Mutating a minibinder against a bacterial isochorismatase-like protein

The target is a bacterial isochorismatase-like domain-containing protein.

Target sequence: MGQNALIVADMLNDFLDPGGSLYVGARARQIIPFVAQKIAEFRTRAGVVIFVCDAHAPDDREFRYFPAHAVKGSWGARIIPELPPAPGDYQVEKTRYSAFAHTNLDDILKQEQVTEVHVVGVMTSICVMETVKELFDRDLPALVYRQGVADSDPEAHAFALKQMQRVLGAQVV

Starting binder sequence: DEQEALFQEALENLSDEDRKKALDGRANGHQIIVAIQPAKDGKHHFIRVIIWNHETLEGEVIQLAVPKENIKLPIPRR

Modelled complex:
């Protein structure tokens, strides 16, 4: 029997704390209880919980497009205190948008025999959508929770949800 | 429901101070999110209670480890 995994994307201080260098906004803070609830549900049902976290070098070329954020080892790169990881959860550090790029996520999904991936976190149009695209390319069913994703740009958010559902094969609930 | 069962289990194990915080939070309309999961030592379970205030967008997190025998609900291992 296959296993479900929950990917929790970039729920980090720099994105979710009002003092963070790339703070997404109140809308992002509003998803926190839904994300916490989903994490608790996966833990209760022995599902796989995977925190995927930006962890950039200080000179990352991405900072040409965004303020410096989530620098490895900094407060900004830490998962927010409302969502503490638990023993048995995975933490995956990434340096690009997709949770798969240059990470061991593929190995984790294979090891845990994951057959369906649920996604929450930020930002809907960036890390979430790019990760869903990679799930599509791997023939892994994806489910995205509307109440569990947020973006700083409402038009990008709406487009990304539509794109993931209509083009990238995700179920958006 | 499942969250209510977890909340009642947590209340049985919280300190008097933390129990009061959780009950006051519920009475004030804050959202309660509970998780209970096994510790790696095979002897304890972790209990987490989040008290989420939708008006301030802030959460208080209560966390403790208790002997697994204190938890009556079946808690799956991963």
């Amino acid at each position: 029997m296959g296993q479900n995994a929950l990917i929790v994307a970039d729920m980090l201080n720099d994105f979710l704390d009002p003092g963070g260098s790339l703070y997404v906004g109140a809308r992002a803070r509003q998803i926190i209880p839904f994300v916490a609830q989903k994490i608790a549900e996966f833990r209760t049902r022995a599902g796989v919980v995977i925190f995927v976290c930006d962890a950039h070098a200080p000179d990352d070329r991405e900072f040409r497009y965004f303020p410096a954020h989530a620098v490895k080892g900094s407060w900004g790169a830490r998962i927010i205190p409302e969502l503490p990881p638990a023993p048995g959860d995975y933490q995956v550090e990434k340096t690009r948008y997709s949770a798969f790029a240059h990470t061991n996520l593929d190995d984790i999904l294979k090891q845990e025999q994951v057959t369906e991936v649920h996604v929450v976190g930020v930002m809907t149009s960036i890390c979430v959508m790019e990760t869903v695209k990679e799930l599509f390319d791997r023939d892994l069913p994806a489910l995205v929770y509307r109440q569990g994703v947020a973006d700083s740009d409402p038009e990008a958010h709406a487009f990304a949800l539509k794109q993931m559902q209509r083009v990238l094969g995700a179920q958006v609930v | 429901d499942e969250q209510e069962a977890l909340f009642q289990e947590a209340l049985e194990n919280l300190s008097d101070e933390d129990r009061k915080k959780a009950l006051d939070g519920r009475a004030n309309g804050h959202q309660i999110i509970v998780a209970i999961q096994p510790a790696k030592d095979g002897k304890h379970h972790f209990i987490r209670v989040i008290i989420w205030n939708h008006e301030t967008l802030e959460g208080e997190v209560i966390q403790l480890a208790v002997p697994k025998e204190n938890i009556k609900l079946p808690i799956p291992r991963r």

All structures and outcomes here are computed rather than measured, by predicting each complex and scoring its interface.

The starting binder is our first template, the best design so far on which each mutant is built. Q63->W changes a glutamine on the binder's third strand that only grazes target P84. Predicted affinity decreases sharply, and the mutant cannot be placed on the target with confidence. The large indole ring may not fit here, but there are no reliable contacts to confirm that.

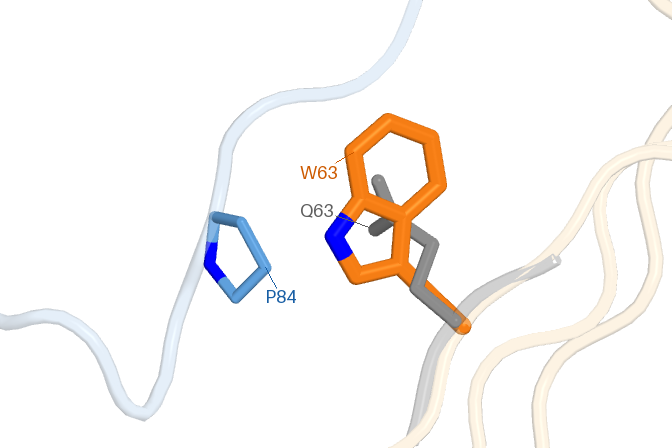
Q63->W is laid onto the template's pose near target P84, with the old side chain in gray, the new one in orange and the target in blue. Each close-up shows one of several predicted models, with close polar atoms joined by dashes; a bond that most other predictions lack is treated as absent in the text.

R48->Q alters the binder's second strand, where the arginine rests against target A86 and close to another positive charge, target R43. This mutant scores far above the template and takes its place. The glutamine hydrogen bonds to target R43 and the backbone of target P84, while binder I36 gains a backbone hydrogen bond to target T44. A neutral side chain probably relieves the repulsion between the two arginines.

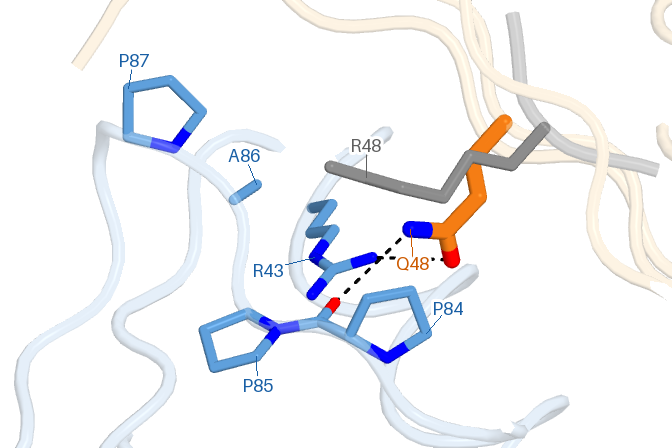
R48->Q is shown with target R43 and the loop from P84 to P87.

I36->K replaces the first-strand isoleucine that makes that backbone bond to target T44. The result is expected to be a weaker binder. The lysine only brushes target R43 and T44. Binder Q37 and I75 pick up contacts, but binder L6, A35 and R78 each lose some packing, suggesting that the isoleucine helps seat the surrounding interface.

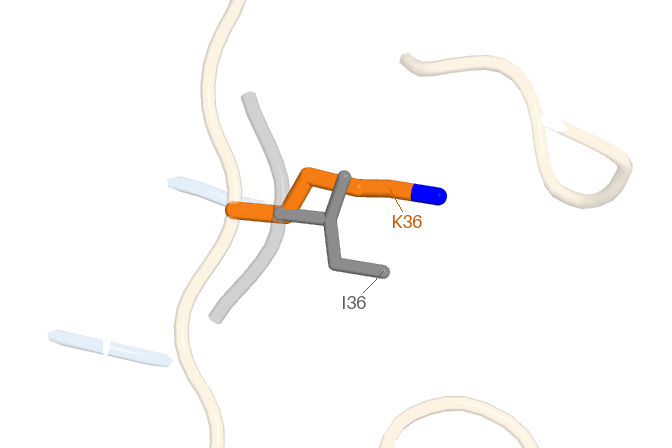
I36->K is shown with no target residue near enough to draw.

Next door, A35->W enlarges a binder alanine that nestles against A40 and R43 on a target helix. Predicted affinity decreases. The tryptophan keeps both partners and reaches target A86, but binder L6 and I36 lose their contacts with target T44, and binder Q37 stops packing against target R43. The ring may wedge its neighbors away from the helix.

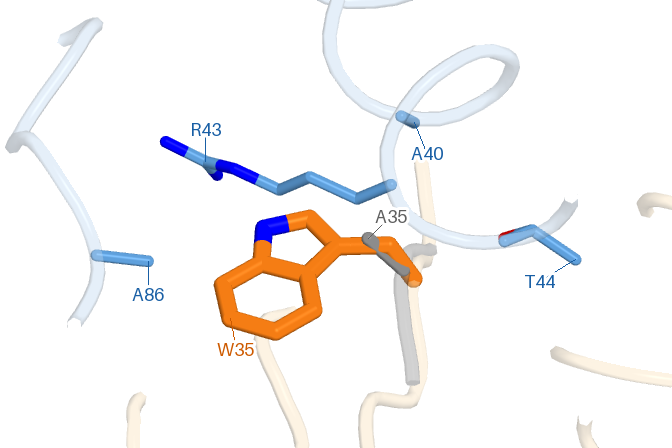
A35->W is shown among target A40, R43, T44 and A86.

Q48->A trims the binder glutamine that hydrogen bonds to target R43 and P84. Predicted affinity is about the same, and the template keeps its glutamine. Alanine makes no lasting target contact, so those hydrogen bonds appear to add little. The earlier gain at this position most likely came from removing the arginine.

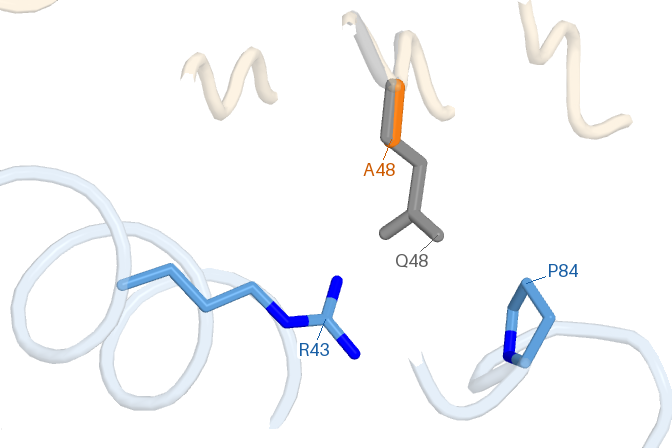
Q48->A is shown beside target R43 and P84.

On the binder's first helix, E2->D shortens a glutamate that forms a salt bridge with target R45. The mutant scores level with the template and is not carried forward. Aspartate makes the same bridge, so either length of acidic side chain seems to serve.

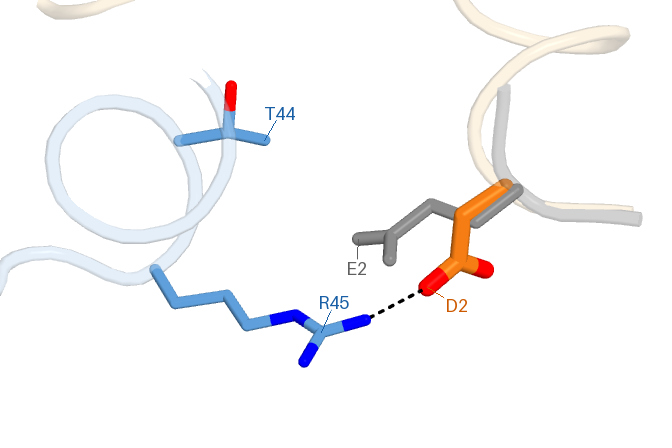
E2->D is shown with target T44 and R45.

W52->V swaps out a tryptophan on the binder's second strand that lies against target I32 and P33. It scores far below the template, and no reliable binding pose emerges. Valine is hydrophobic too, but is probably too small to cover this nonpolar patch as the broad ring does.

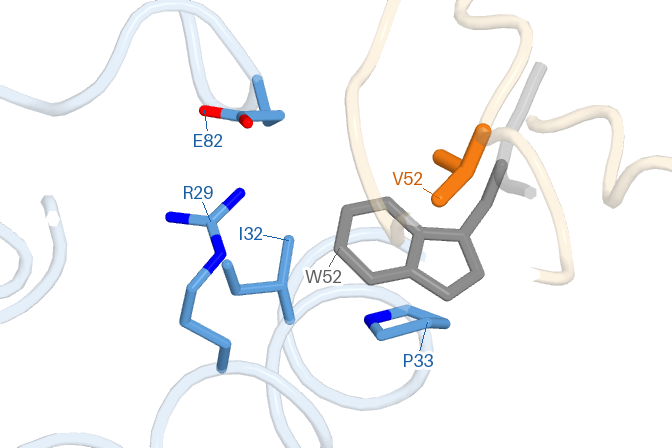
W52->V is shown with target R29, I32, P33 and E82.

I33->K puts a charge on the binder's first strand, where isoleucine fits against target P33, A36 and Q37. Predicted affinity decreases steeply. The lysine makes only glancing contact with target Q37, and the binder shifts. Some new contacts form, but binder E2 loses its salt bridge, and binder L6 and A35 lose their packing against target T44 and A40, respectively. The cost of burying a charge on this largely nonpolar surface is a likely cause.

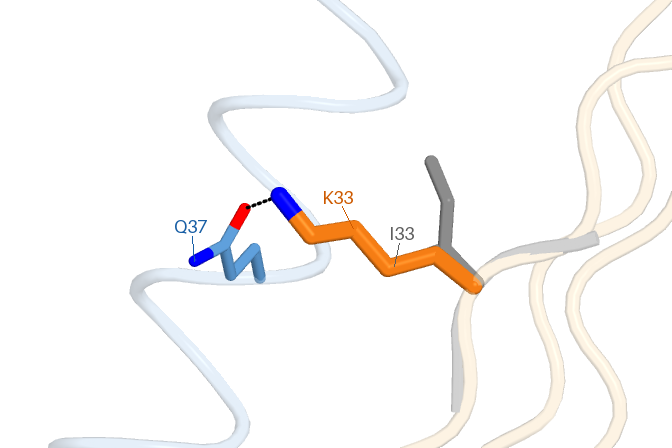
I33->K is shown near target Q37, with the old binder laid onto the new pose.

K40->G removes the side chain of a binder loop lysine that lightly touches target P87 and G88. This mutant is expected to be a much weaker binder. Glycine has no persistent target contact; binder Q37 gains a hydrogen bond to the backbone of target P87, and binder I36 loses its bond to target T44. These small changes hardly explain so large an effect, though glycine may make the loop too flexible.

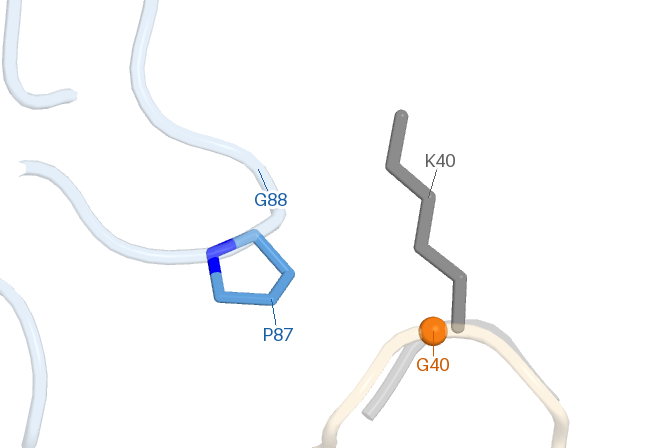
K40->G is shown next to target P87 and G88.

E58->R reverses a charge on the binder's third strand, where the glutamate skims target R29 and E82. Predicted affinity increases, and the mutant becomes the template. The arginine forms a salt bridge with target D17 and lies along target R29. Binder G59 gains a backbone hydrogen bond to target E82, while binder H54 loses its packing against target P33. With the acidic target D17 and E82 nearby, attraction plausibly outweighs repulsion from target R29.

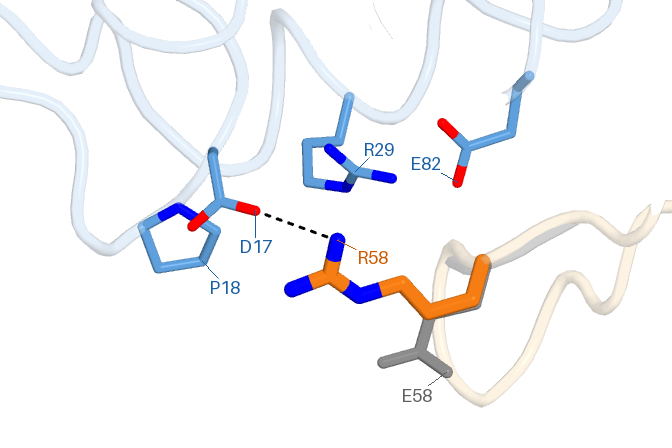
E58->R is shown with target D17, P18, R29 and E82.

I33->L returns to the binder isoleucine that sits on target P33, A36 and Q37, exchanging it for its isomer. The mutant scores far below the template. Leucine touches the same residues, so the contacts offer no explanation. Isoleucine branches closer to the backbone, which generally favors strands and may fit this helix more snugly. Together with the lysine result, this suggests that shape matters here as well as hydrophobicity.

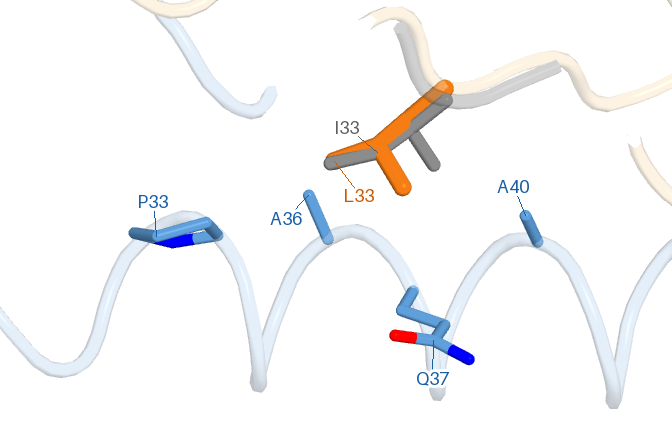
I33->L is shown against target P33, A36, Q37 and A40.

A39->L extends a binder loop alanine that has no consistent contact with the target. The result is expected to be a stronger binder and is adopted as the template. Leucine reaches target P87, and binder F46 gains packing against target A86. A proline ring offers a nonpolar surface, which the longer side chain probably helps bury.

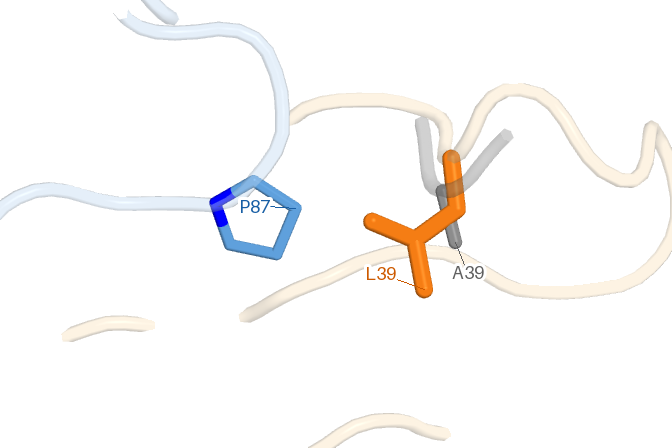
A39->L is shown beside target P87.

A35->N places a polar amide where the binder's alanine meets target A40 and R43. Predicted affinity decreases. Asparagine keeps those contacts, but binder L6 and I36 lose theirs with target T44, and binder R78 loses its hydrogen bond to the backbone of target G88. Tryptophan disrupted the same contacts at target T44 despite very different chemistry, so size is the likely problem.

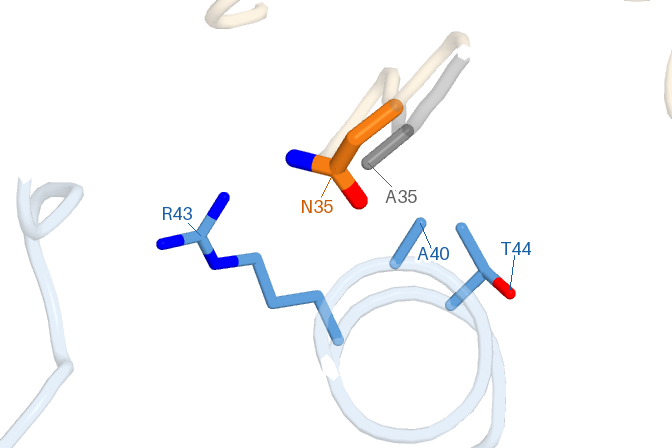
A35->N is shown with target A40, R43 and T44.

L57->Q changes a leucine on the binder's third strand that leans on target R29 and Q30 and makes a backbone hydrogen bond to that arginine. Predicted affinity is essentially unchanged, so leucine stays. Glutamine retains the bond and the packing at target R29 but not the packing at target Q30, and binder Q3 now contacts target Q37. A backbone bond needs no particular side chain, which may explain the tolerance.

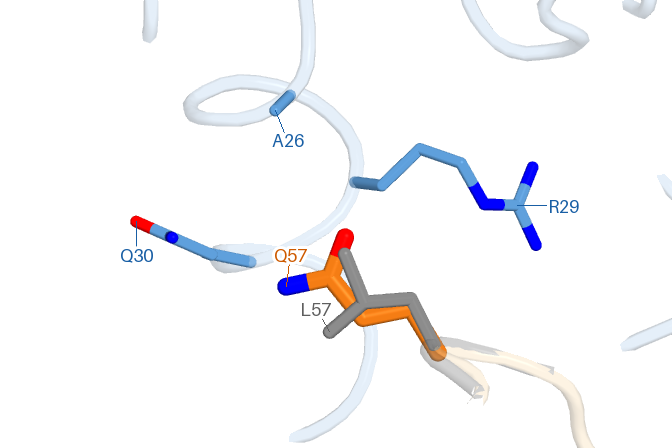
L57->Q is shown with target A26, R29 and Q30.

F46->Y adds a hydroxyl to a ring on the binder's second strand that covers target A86 and P87. The two versions score about equally, and the template keeps phenylalanine. Tyrosine covers the same residues, and binder Q48 adds packing against target P84. The shared aromatic ring appears to do the work.

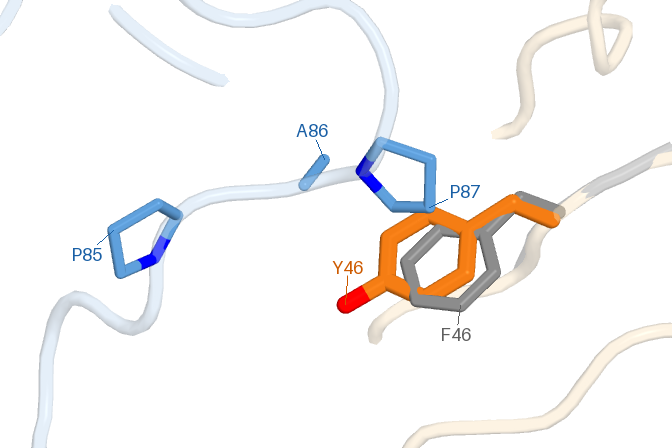
F46->Y is shown alongside target P85, A86 and P87.

V34->L lengthens a valine on the binder's first strand that only just reaches target A40 and T44. This mutant scores below the template. Leucine touches them just as lightly, but binder E2 loses its salt bridge to target R45, and binder L6 and I36 lose their contacts with target T44. The extra bulk may disturb how the binder's helix and strand sit together.

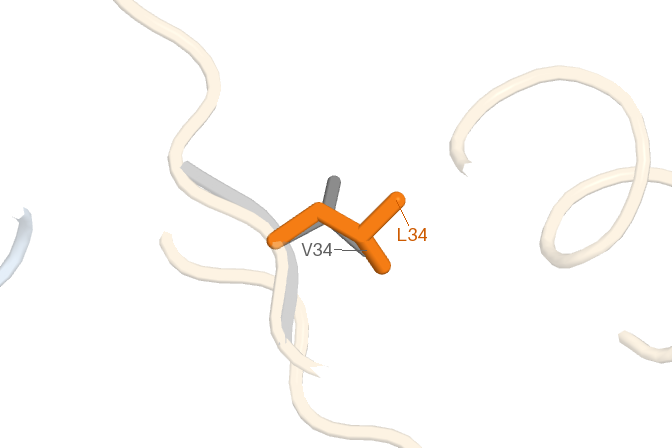
V34->L is shown with no target residue close enough to include.

The best design overall carries A39->L/R48->Q/E58->R. It scores far above the starting binder, and its interface is predicted with confidence.

Final binder sequence: DEQEALFQEALENLSDEDRKKALDGRANGHQIIVAIQPLKDGKHHFIQVIIWNHETLRGEVIQLAVPKENIKLPIPRR

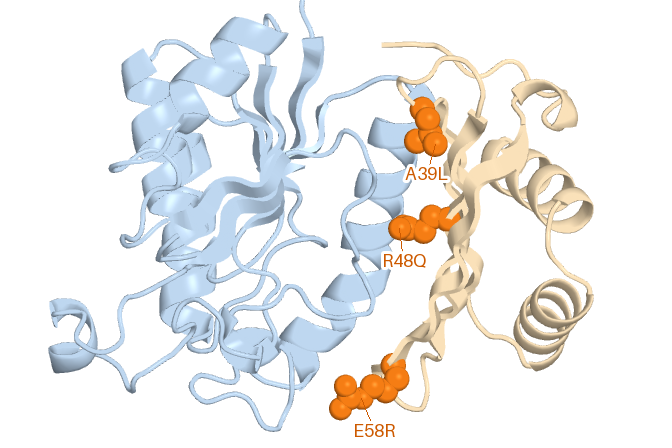
The final complex is shown with the target in pale blue, the binder in pale orange and the side chains of A39->L/R48->Q/E58->R as orange spheres.

The predictions favor a binder that fits closely along the target helix running through I32 to R45. That means a large aromatic at binder position 52, isoleucine specifically at 33 and a small alanine at 35. Binder V34 and I36 are best kept, apparently because they support the contacts around target T44.

Along the target loop from P84 to G88, the predictions favor leucine at binder position 39, an aromatic ring at 46 and an uncharged residue at 48, where target R43 is close. Near target D17, they prefer arginine to glutamate at binder position 58. There is some freedom at binder position 2, which accepts either acid, and at 57, which accepts leucine or glutamine.

The binder changes that the predictions disfavor are a positive charge at 33, 36 or 48, leucine at 33, extra bulk at 34 or 35, glycine at 40, a small side chain at 52 and tryptophan at 63.